Engineer: A loop tryptophan stands out at this site on peptide deformylase, among acidic and hydrophobic side chains.

The target sequence is: MKIYKLGEEVLREKAEPVAEVTDEIRKLTDDMFEAMIAADGVGLAGPQVGRPIRLFVVIADDNVRRVFINPQIIATSEELSDYDEGCLSIPGVWESIKRPAKVTVQALNENGKPFTLEADGLLARVIQHEYDHLDGILFIDRGDSEFAEKTKEQFKKREERAVKKHAEKEAKERSIAAKIAAKGAKKTAKENP

The starting minibinder, 90 residues long, is: SMAEAMLRELRRRLREFRRLLREVRGSERLRRYYERKRAMFRRMVEEMEELVEHPETIEREELRRRLGRAMMKIQTSIILIRVAIRDLNQ

Structure prediction before any mutation:
Amino acid sequence: MKIYKLGEEVLREKAEPVAEVTDEIRKLTDDMFEAMIAADGVGLAGPQVGRPIRLFVVIADDNVRRVFINPQIIATSEELSDYDEGCLSIPGVWESIKRPAKVTVQALNENGKPFTLEADGLLARVIQHEYDHLDGILFIDRGDSEFAEKTKEQFKKREERAVKKHAEKEAKERSIAAKIAAKGAKKTAKENP
Amino acid sequence: SMAEAMLRELRRRLREFRRLLREVRGSERLRRYYERKRAMFRRMVEEMEELVEHPETIEREELRRRLGRAMMKIQTSIILIRVAIRDLNQ
Repeated sequence: MKIYKLGEEVLREKAEPVAEVTDEIRKLTDDMFEAMIAADGVGLAGPQVGRPIRLFVVIADDNVRRVFINPQIIATSEELSDYDEGCLSIPGVWESIKRPAKVTVQALNENGKPFTLEADGLLARVIQHEYDHLDGILFIDRGDSEFAEKTKEQFKKREERAVKKHAEKEAKERSIAAKIAAKGAKKTAKENP
Repeated sequence: SMAEAMLRELRRRLREFRRLLREVRGSERLRRYYERKRAMFRRMVEEMEELVEHPETIEREELRRRLGRAMMKIQTSIILIRVAIRDLNQ
């Protein structure tokens, strides 16, 4: 499962509600947990895996697998906290972000059943981070604007280099294939005059 | 100091991770995977120990940030190894 990176359009799309919690949706969330764990993450949202739908998965420090489908944050605390946030879609980048210390969220679980959760600590932080992804908001948008622009430019250059290297590889492979085909045609014509 | 307190917590988290690694049973692949992580964490903690011992070589705020990131990296793996142990017991 591909995790999409800063600069890819799907990360900026507003995610659509999940119309029905089906076996396909459950399989998607299972695959998202697997991808998240393999990437050493604690949260992953639908847009990050190329699915602009309103769901995300979380495993926080209580070790509980949580699925949030069509979530709504219905209350936040006045108390704020600072966390150094990172994102699987912006590897190697961290920034201290101030957010409410506690949240109350309503959502559907993986079986389509509604629940209400009051969260604090790491769980509250991850929920708010993943919730932002559903509206096309990245954590760098909430930090220093100059740092955000520098980070976007860095990833744009990274993508440009990757596209160039891939195009050069493809052109070289086509040239080799064409030379092999040409040699085969000459050999065949020589053998069957 | 704050850096020394953070280093003590970092060491505590490494000890917890080591303890949890002993509970990974029934999968040589997962044991090898988490053993590589333990080796990486040991090197990371050793690097932090050197910085705390020589605080003149780094700005105070940068040291705090590095210690915080190290603590979070180990905490993430503690979360994930506990999930792996639970899954193996099912």

How do they meet?

Analyst: Every structure and outcome here comes from computational prediction of the interface, with nothing measured. The binder's third helix runs past target Trp94, Val42, Ile59 and Asn63, while its second helix reaches target Asp40. Each trial modifies the incumbent, the best design so far.

Engineer: What does K73P do? Binder Lys73, in the third helix, has no steady target contact.

Analyst: Computed binding goes down sharply, and no reliable pose emerges. Proline lacks a backbone amide hydrogen and probably disrupts the helix that carries most of the interface.

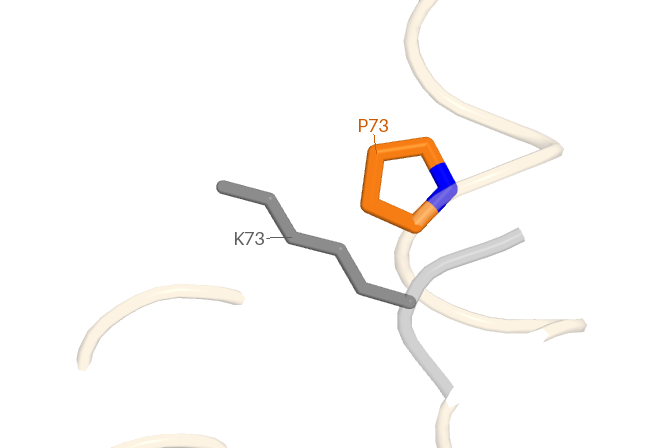
K73P, with the old side chain gray and the new one orange; target residues, blue in close-ups, are too distant to appear here. Here and below, any dashes link polar atoms that lie close in one sampled model; the text counts only contacts that most of the models share.

Engineer: And R69K? That third-helix arginine rests against target Trp94.

Analyst: It is predicted to bind more tightly and becomes the incumbent. Lys69 keeps the charge and the Trp94 contact, and binder Met72 now meets that ring too. The extra packing may account for the gain.

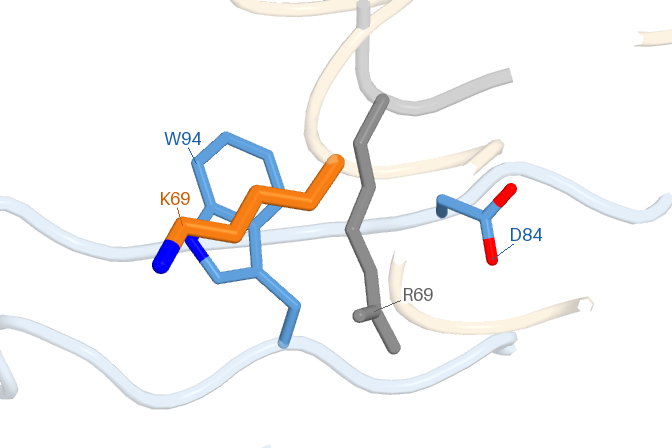
R69K beside target Asp84 and Trp94.

Engineer: What about K69R with R82E? Lys69 touches target Trp94, and Arg82, further along the helix, touches target Asn63.

Analyst: The pair is computed to be strongly unfavorable, with no dependable placement. This variant differs from the start only by Glu82, whose negative charge may be repelled by nearby target Asp61.

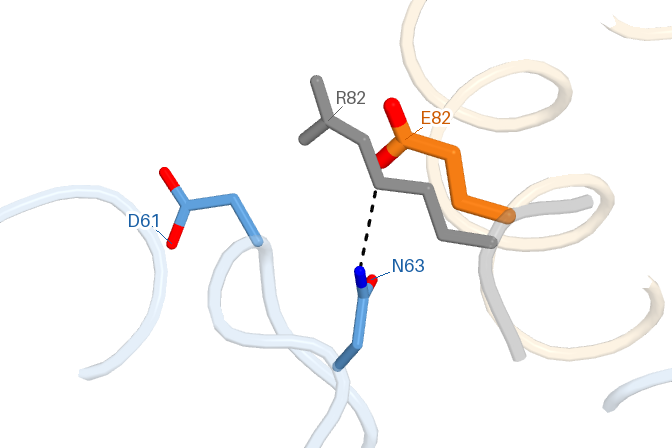
R82E near target Asp61 and Asn63.

Engineer: Suppose Y33R, K69R and Q75H come together. Tyr33, in the second helix, grazes target Asp40, Lys69 lies against target Trp94, and Gln75, in the third helix, just reaches target Asp61.

Analyst: Computed binding goes up, and all three carry forward. Arg33 forms a salt bridge with target Asp40, hydrogen bonds to the backbone of target Ile37 and Ala38, and rests on that alanine. Arg69 keeps Trp94 and pairs with target Asp84, while His75 packs and hydrogen bonds with Asp61.

Elsewhere, binder Lys73 replaces Met72 on Trp94, binder Arg64 loses its bridge to Asp84, and binder Thr76 leaves Asp40. Better pairing with the target's aspartates plausibly helps, though no single substitution can take the credit.

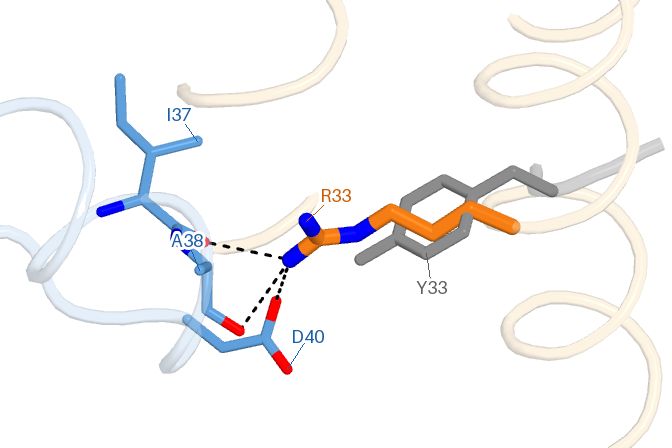
Y33R with target Ile37, Ala38 and Asp40.

Engineer: How do R33M, K73W and D87E fare? Arg33 holds the target's Asp40 region, Lys73 sits on target Trp94, and Asp87, late in the third helix, now only brushes target Arg65.

Analyst: They are predicted to destabilize the complex greatly, leaving its arrangement uncertain. Methionine cannot replace arginine's polar bonds, but the bulky tryptophan or longer glutamate could also contribute.

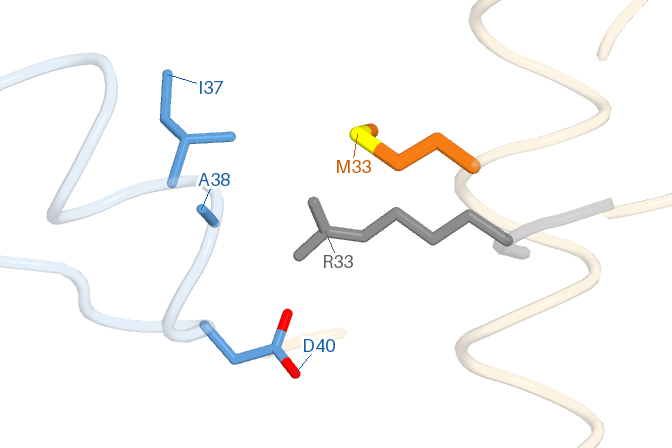
R33M with target Ile37, Ala38 and Asp40.

Engineer: Take K37L with R65V. Binder Lys37, in the second helix, bridges to target Asp40, and binder Arg65, in the third, skims target Asp84.

Analyst: This variant is predicted to bind far more weakly and finds no convincing pose. Both substitutions remove positive charge near an aspartate, a likely cost, and valine also suits helices poorly.

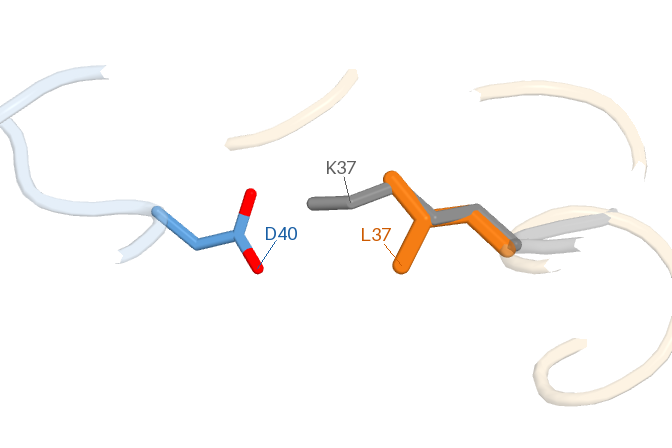
K37L, overlaid on the earlier design's pose, near target Asp40.

Engineer: What of R69N, R82T and V83L? Arg69 engages target Asp84 and Trp94, while binder Arg82 and Val83 both meet target Asn63.

Analyst: Computed binding drops steeply, without a trustworthy set of new contacts. Short, neutral asparagine cannot keep the salt bridge, and the other two may fit the Asn63 loop badly.

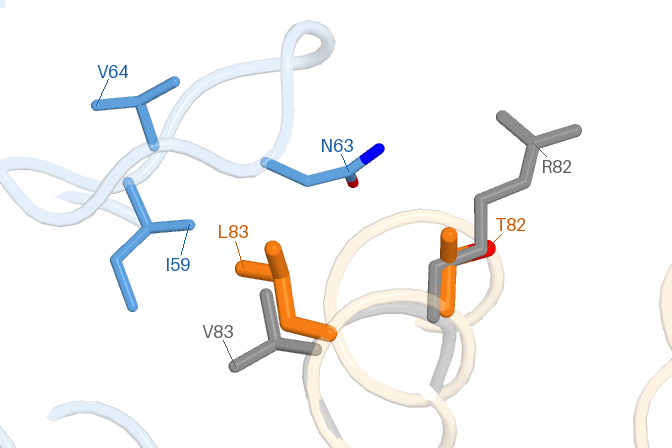
V83L and R82T, overlaid on the earlier design's pose, near target Ile59, Asn63 and Val64.

Engineer: And K73V with V83A, where the old side chains lean on target Trp94 and Asn63, respectively?

Analyst: That is computed to be highly unfavorable. Val73 hardly reaches Trp94, and Ala83 only grazes target Ile59 and Asn63. Binder Ile79 gains contact with target Val42, but Arg69 loses its bridge to target Asp84. The shorter side chains seem to leave the helix less well supported.

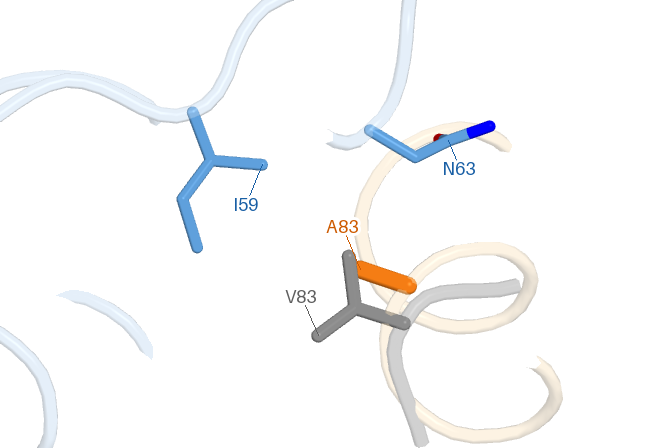
V83A beside target Ile59 and Asn63.

Engineer: What happens with R69H and L80K? Arg69 spans target Asp84 and Trp94, and third-helix Leu80 nestles against target Ile37 and Asp40.

Analyst: Predicted binding is much weaker, and the binder has no clear position. Histidine is shorter than arginine and mostly neutral. Lysine might pay for burying its charge against Ile37, even with Asp40 nearby.

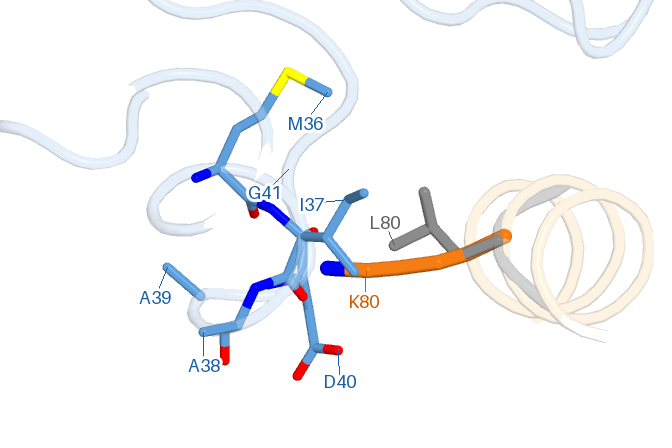
L80K, overlaid on the earlier design's pose, beside target Met36 through Gly41.

Engineer: Consider K37S, I79N and V83N. Lys37 pairs with target Asp40, Ile79 covers target Ile59, Ala60 and Asp61, and Val83 touches target Asn63.

Analyst: The set is predicted to destabilize the complex severely, and no credible pose results. Two hydrophobic side chains turn polar and a salt bridge partner disappears. Any of these could matter.

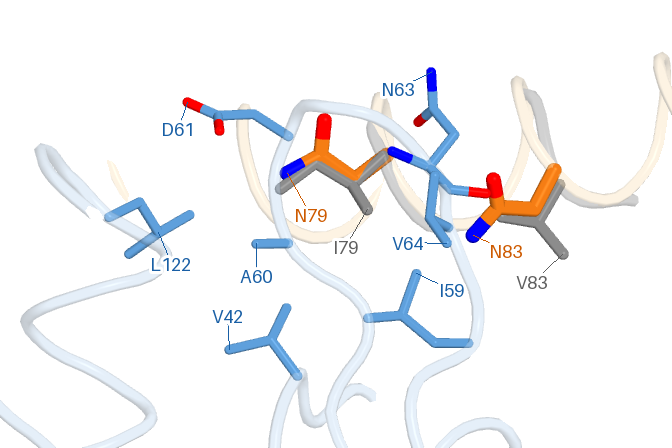
I79N and V83N, overlaid on the earlier design's pose, with target residues including Val42, Ile59, Asp61 and Asn63.

Engineer: How about R33L and K73L? Arg33 bonds to target Asp40 and the nearby backbone, and Lys73 contacts target Trp94.

Analyst: Computed binding falls a long way, with the docking unresolved. Leucine suits helices, but its side chain offers neither charge nor hydrogen bonds. That probably matters at position 33, though the two effects cannot be separated.

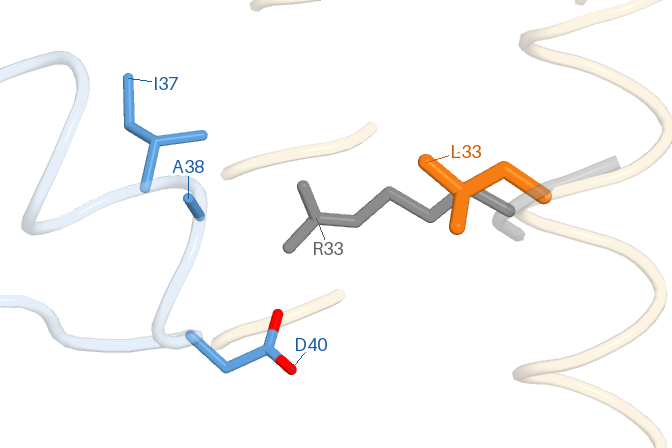
R33L with target Ile37, Ala38 and Asp40.

Engineer: What does R82A do alone, given that Arg82 lies against target Asn63?

Analyst: It is predicted to bind much more weakly. Ala82 scarcely meets Asn63, and binder Arg69, several turns away, loses its salt bridge to target Asp84. The long side chain may help seat the whole helix.

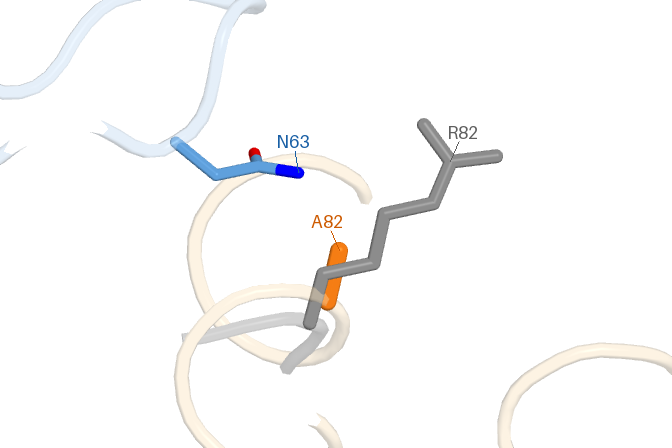
R82A beside target Asn63.

Engineer: And K37E with R82P? Lys37 bridges to target Asp40, and Arg82 has that Asn63 contact.

Analyst: The combination is computed to be very unfavorable and yields no reliable complex. Glutamate likely repels Asp40, while proline removes the arginine's reach and may distort the third helix.

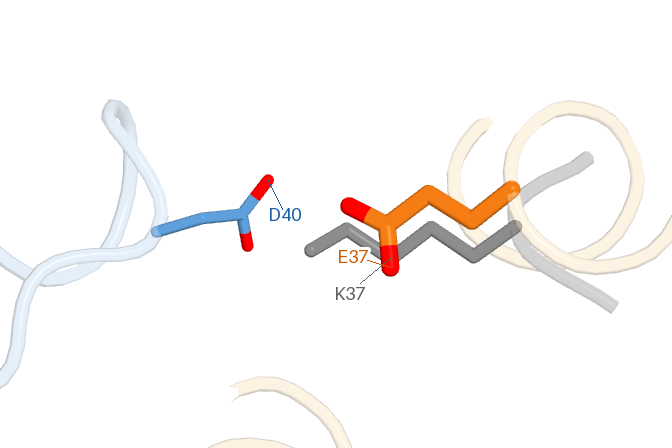
K37E beside target Asp40.

Engineer: What about R33Y, M48F and H75R? Arg33 grips the target's Asp40 region, second-helix Met48 has no consistent target partner, and His75 hydrogen bonds to target Asp61.

Analyst: Computed binding goes down heavily, and the pose is uncertain. Tyrosine gives up the salt bridge at position 33, arginine may not fit at 75, and phenylalanine could disturb the binder's own packing. The trial does not distinguish among these.

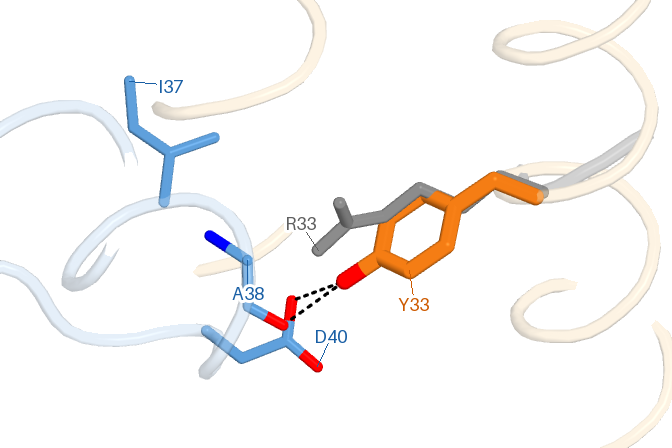
R33Y with target Ile37, Ala38 and Asp40.

Engineer: How do R65M and R69M compare? Binder Arg65 lightly contacts target Asp84, while Arg69 bridges to it and rests on target Trp94.

Analyst: The variant is predicted to bind far more weakly, with no settled placement. Methionine could in principle cover an aromatic ring, so losing positive charge beside Asp84 is a plausible cause.

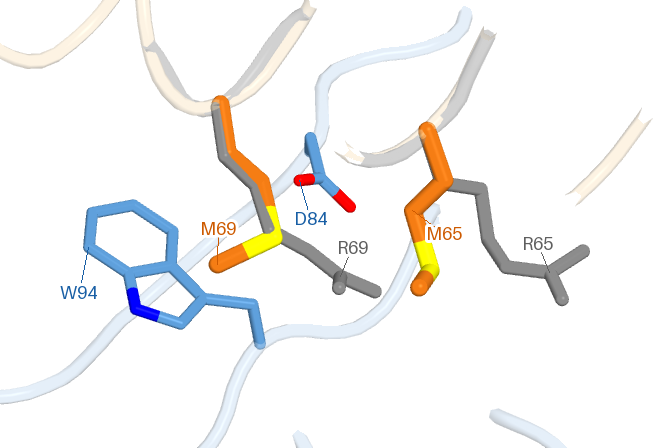
R69M and R65M, overlaid on the earlier design's pose, near target Asp84 and Trp94.

Engineer: And M72N with R86Q? In the third helix, Met72 lies against target Tyr83, and Arg86 hydrogen bonds to the backbone of target Asn63.

Analyst: The pair is predicted to stabilize the complex and joins the incumbent. Asn72 only brushes target Tyr83 and Asp84, and Gln86 just reaches Asn63. Both contacts become lighter, so they do not explain the gain.

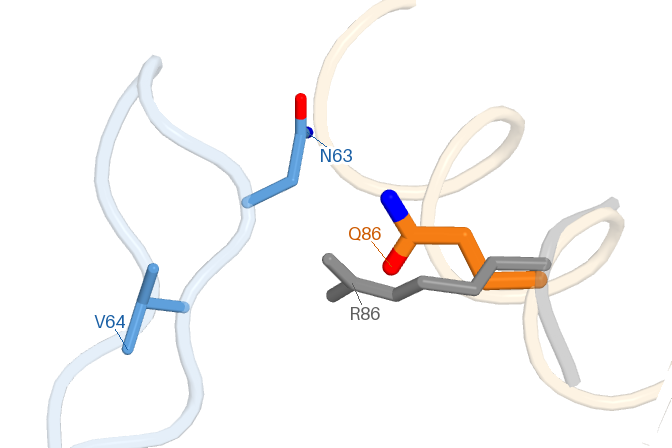
R86Q near target Asn63 and Val64.

Engineer: Which design comes out best overall?

Analyst: That one, which is predicted to bind far more tightly than the start, with a confidently modelled interface. It carries Y33R, M72N, Q75H and R86Q, and position 69 is back to arginine.

Its sequence is: SMAEAMLRELRRRLREFRRLLREVRGSERLRRRYERKRAMFRRMVEEMEELVEHPETIEREELRRRLGRAMNKIHTSIILIRVAIQDLNQ

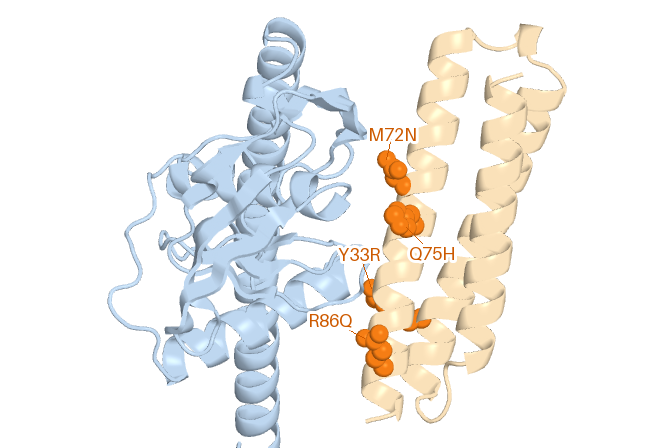
The final complex, with the target pale blue, the binder pale orange and side chains that differ from the start as orange spheres.

Engineer: So what does this target want from a binder?

Analyst: The predictions favor a hydrophobic helix face flanked by partners for the target's charges. Binder Ile79, Leu80 and Val83, along with Thr76, cover target Ile37, Val42 and the loop from Ile59 to Asn63. Binder Arg33 and Lys37 pair with target Asp40, His75 meets target Asp61, and Asp87 pairs with target Arg65.

Long, positive side chains are favored at binder positions 69 and 73, against target Trp94. Lysine is preferred at 69 in the starting background, while the best design uses arginine to reach target Asp84 too. Binder Arg82 is worth keeping against target Asn63, whereas positions 72 and 86 accept neutral amides when changed together.

The predictions disfavor proline in the third helix, removing or reversing positive charges that face aspartates, and making the hydrophobic face smaller or more polar, although much of that evidence comes from combined substitutions.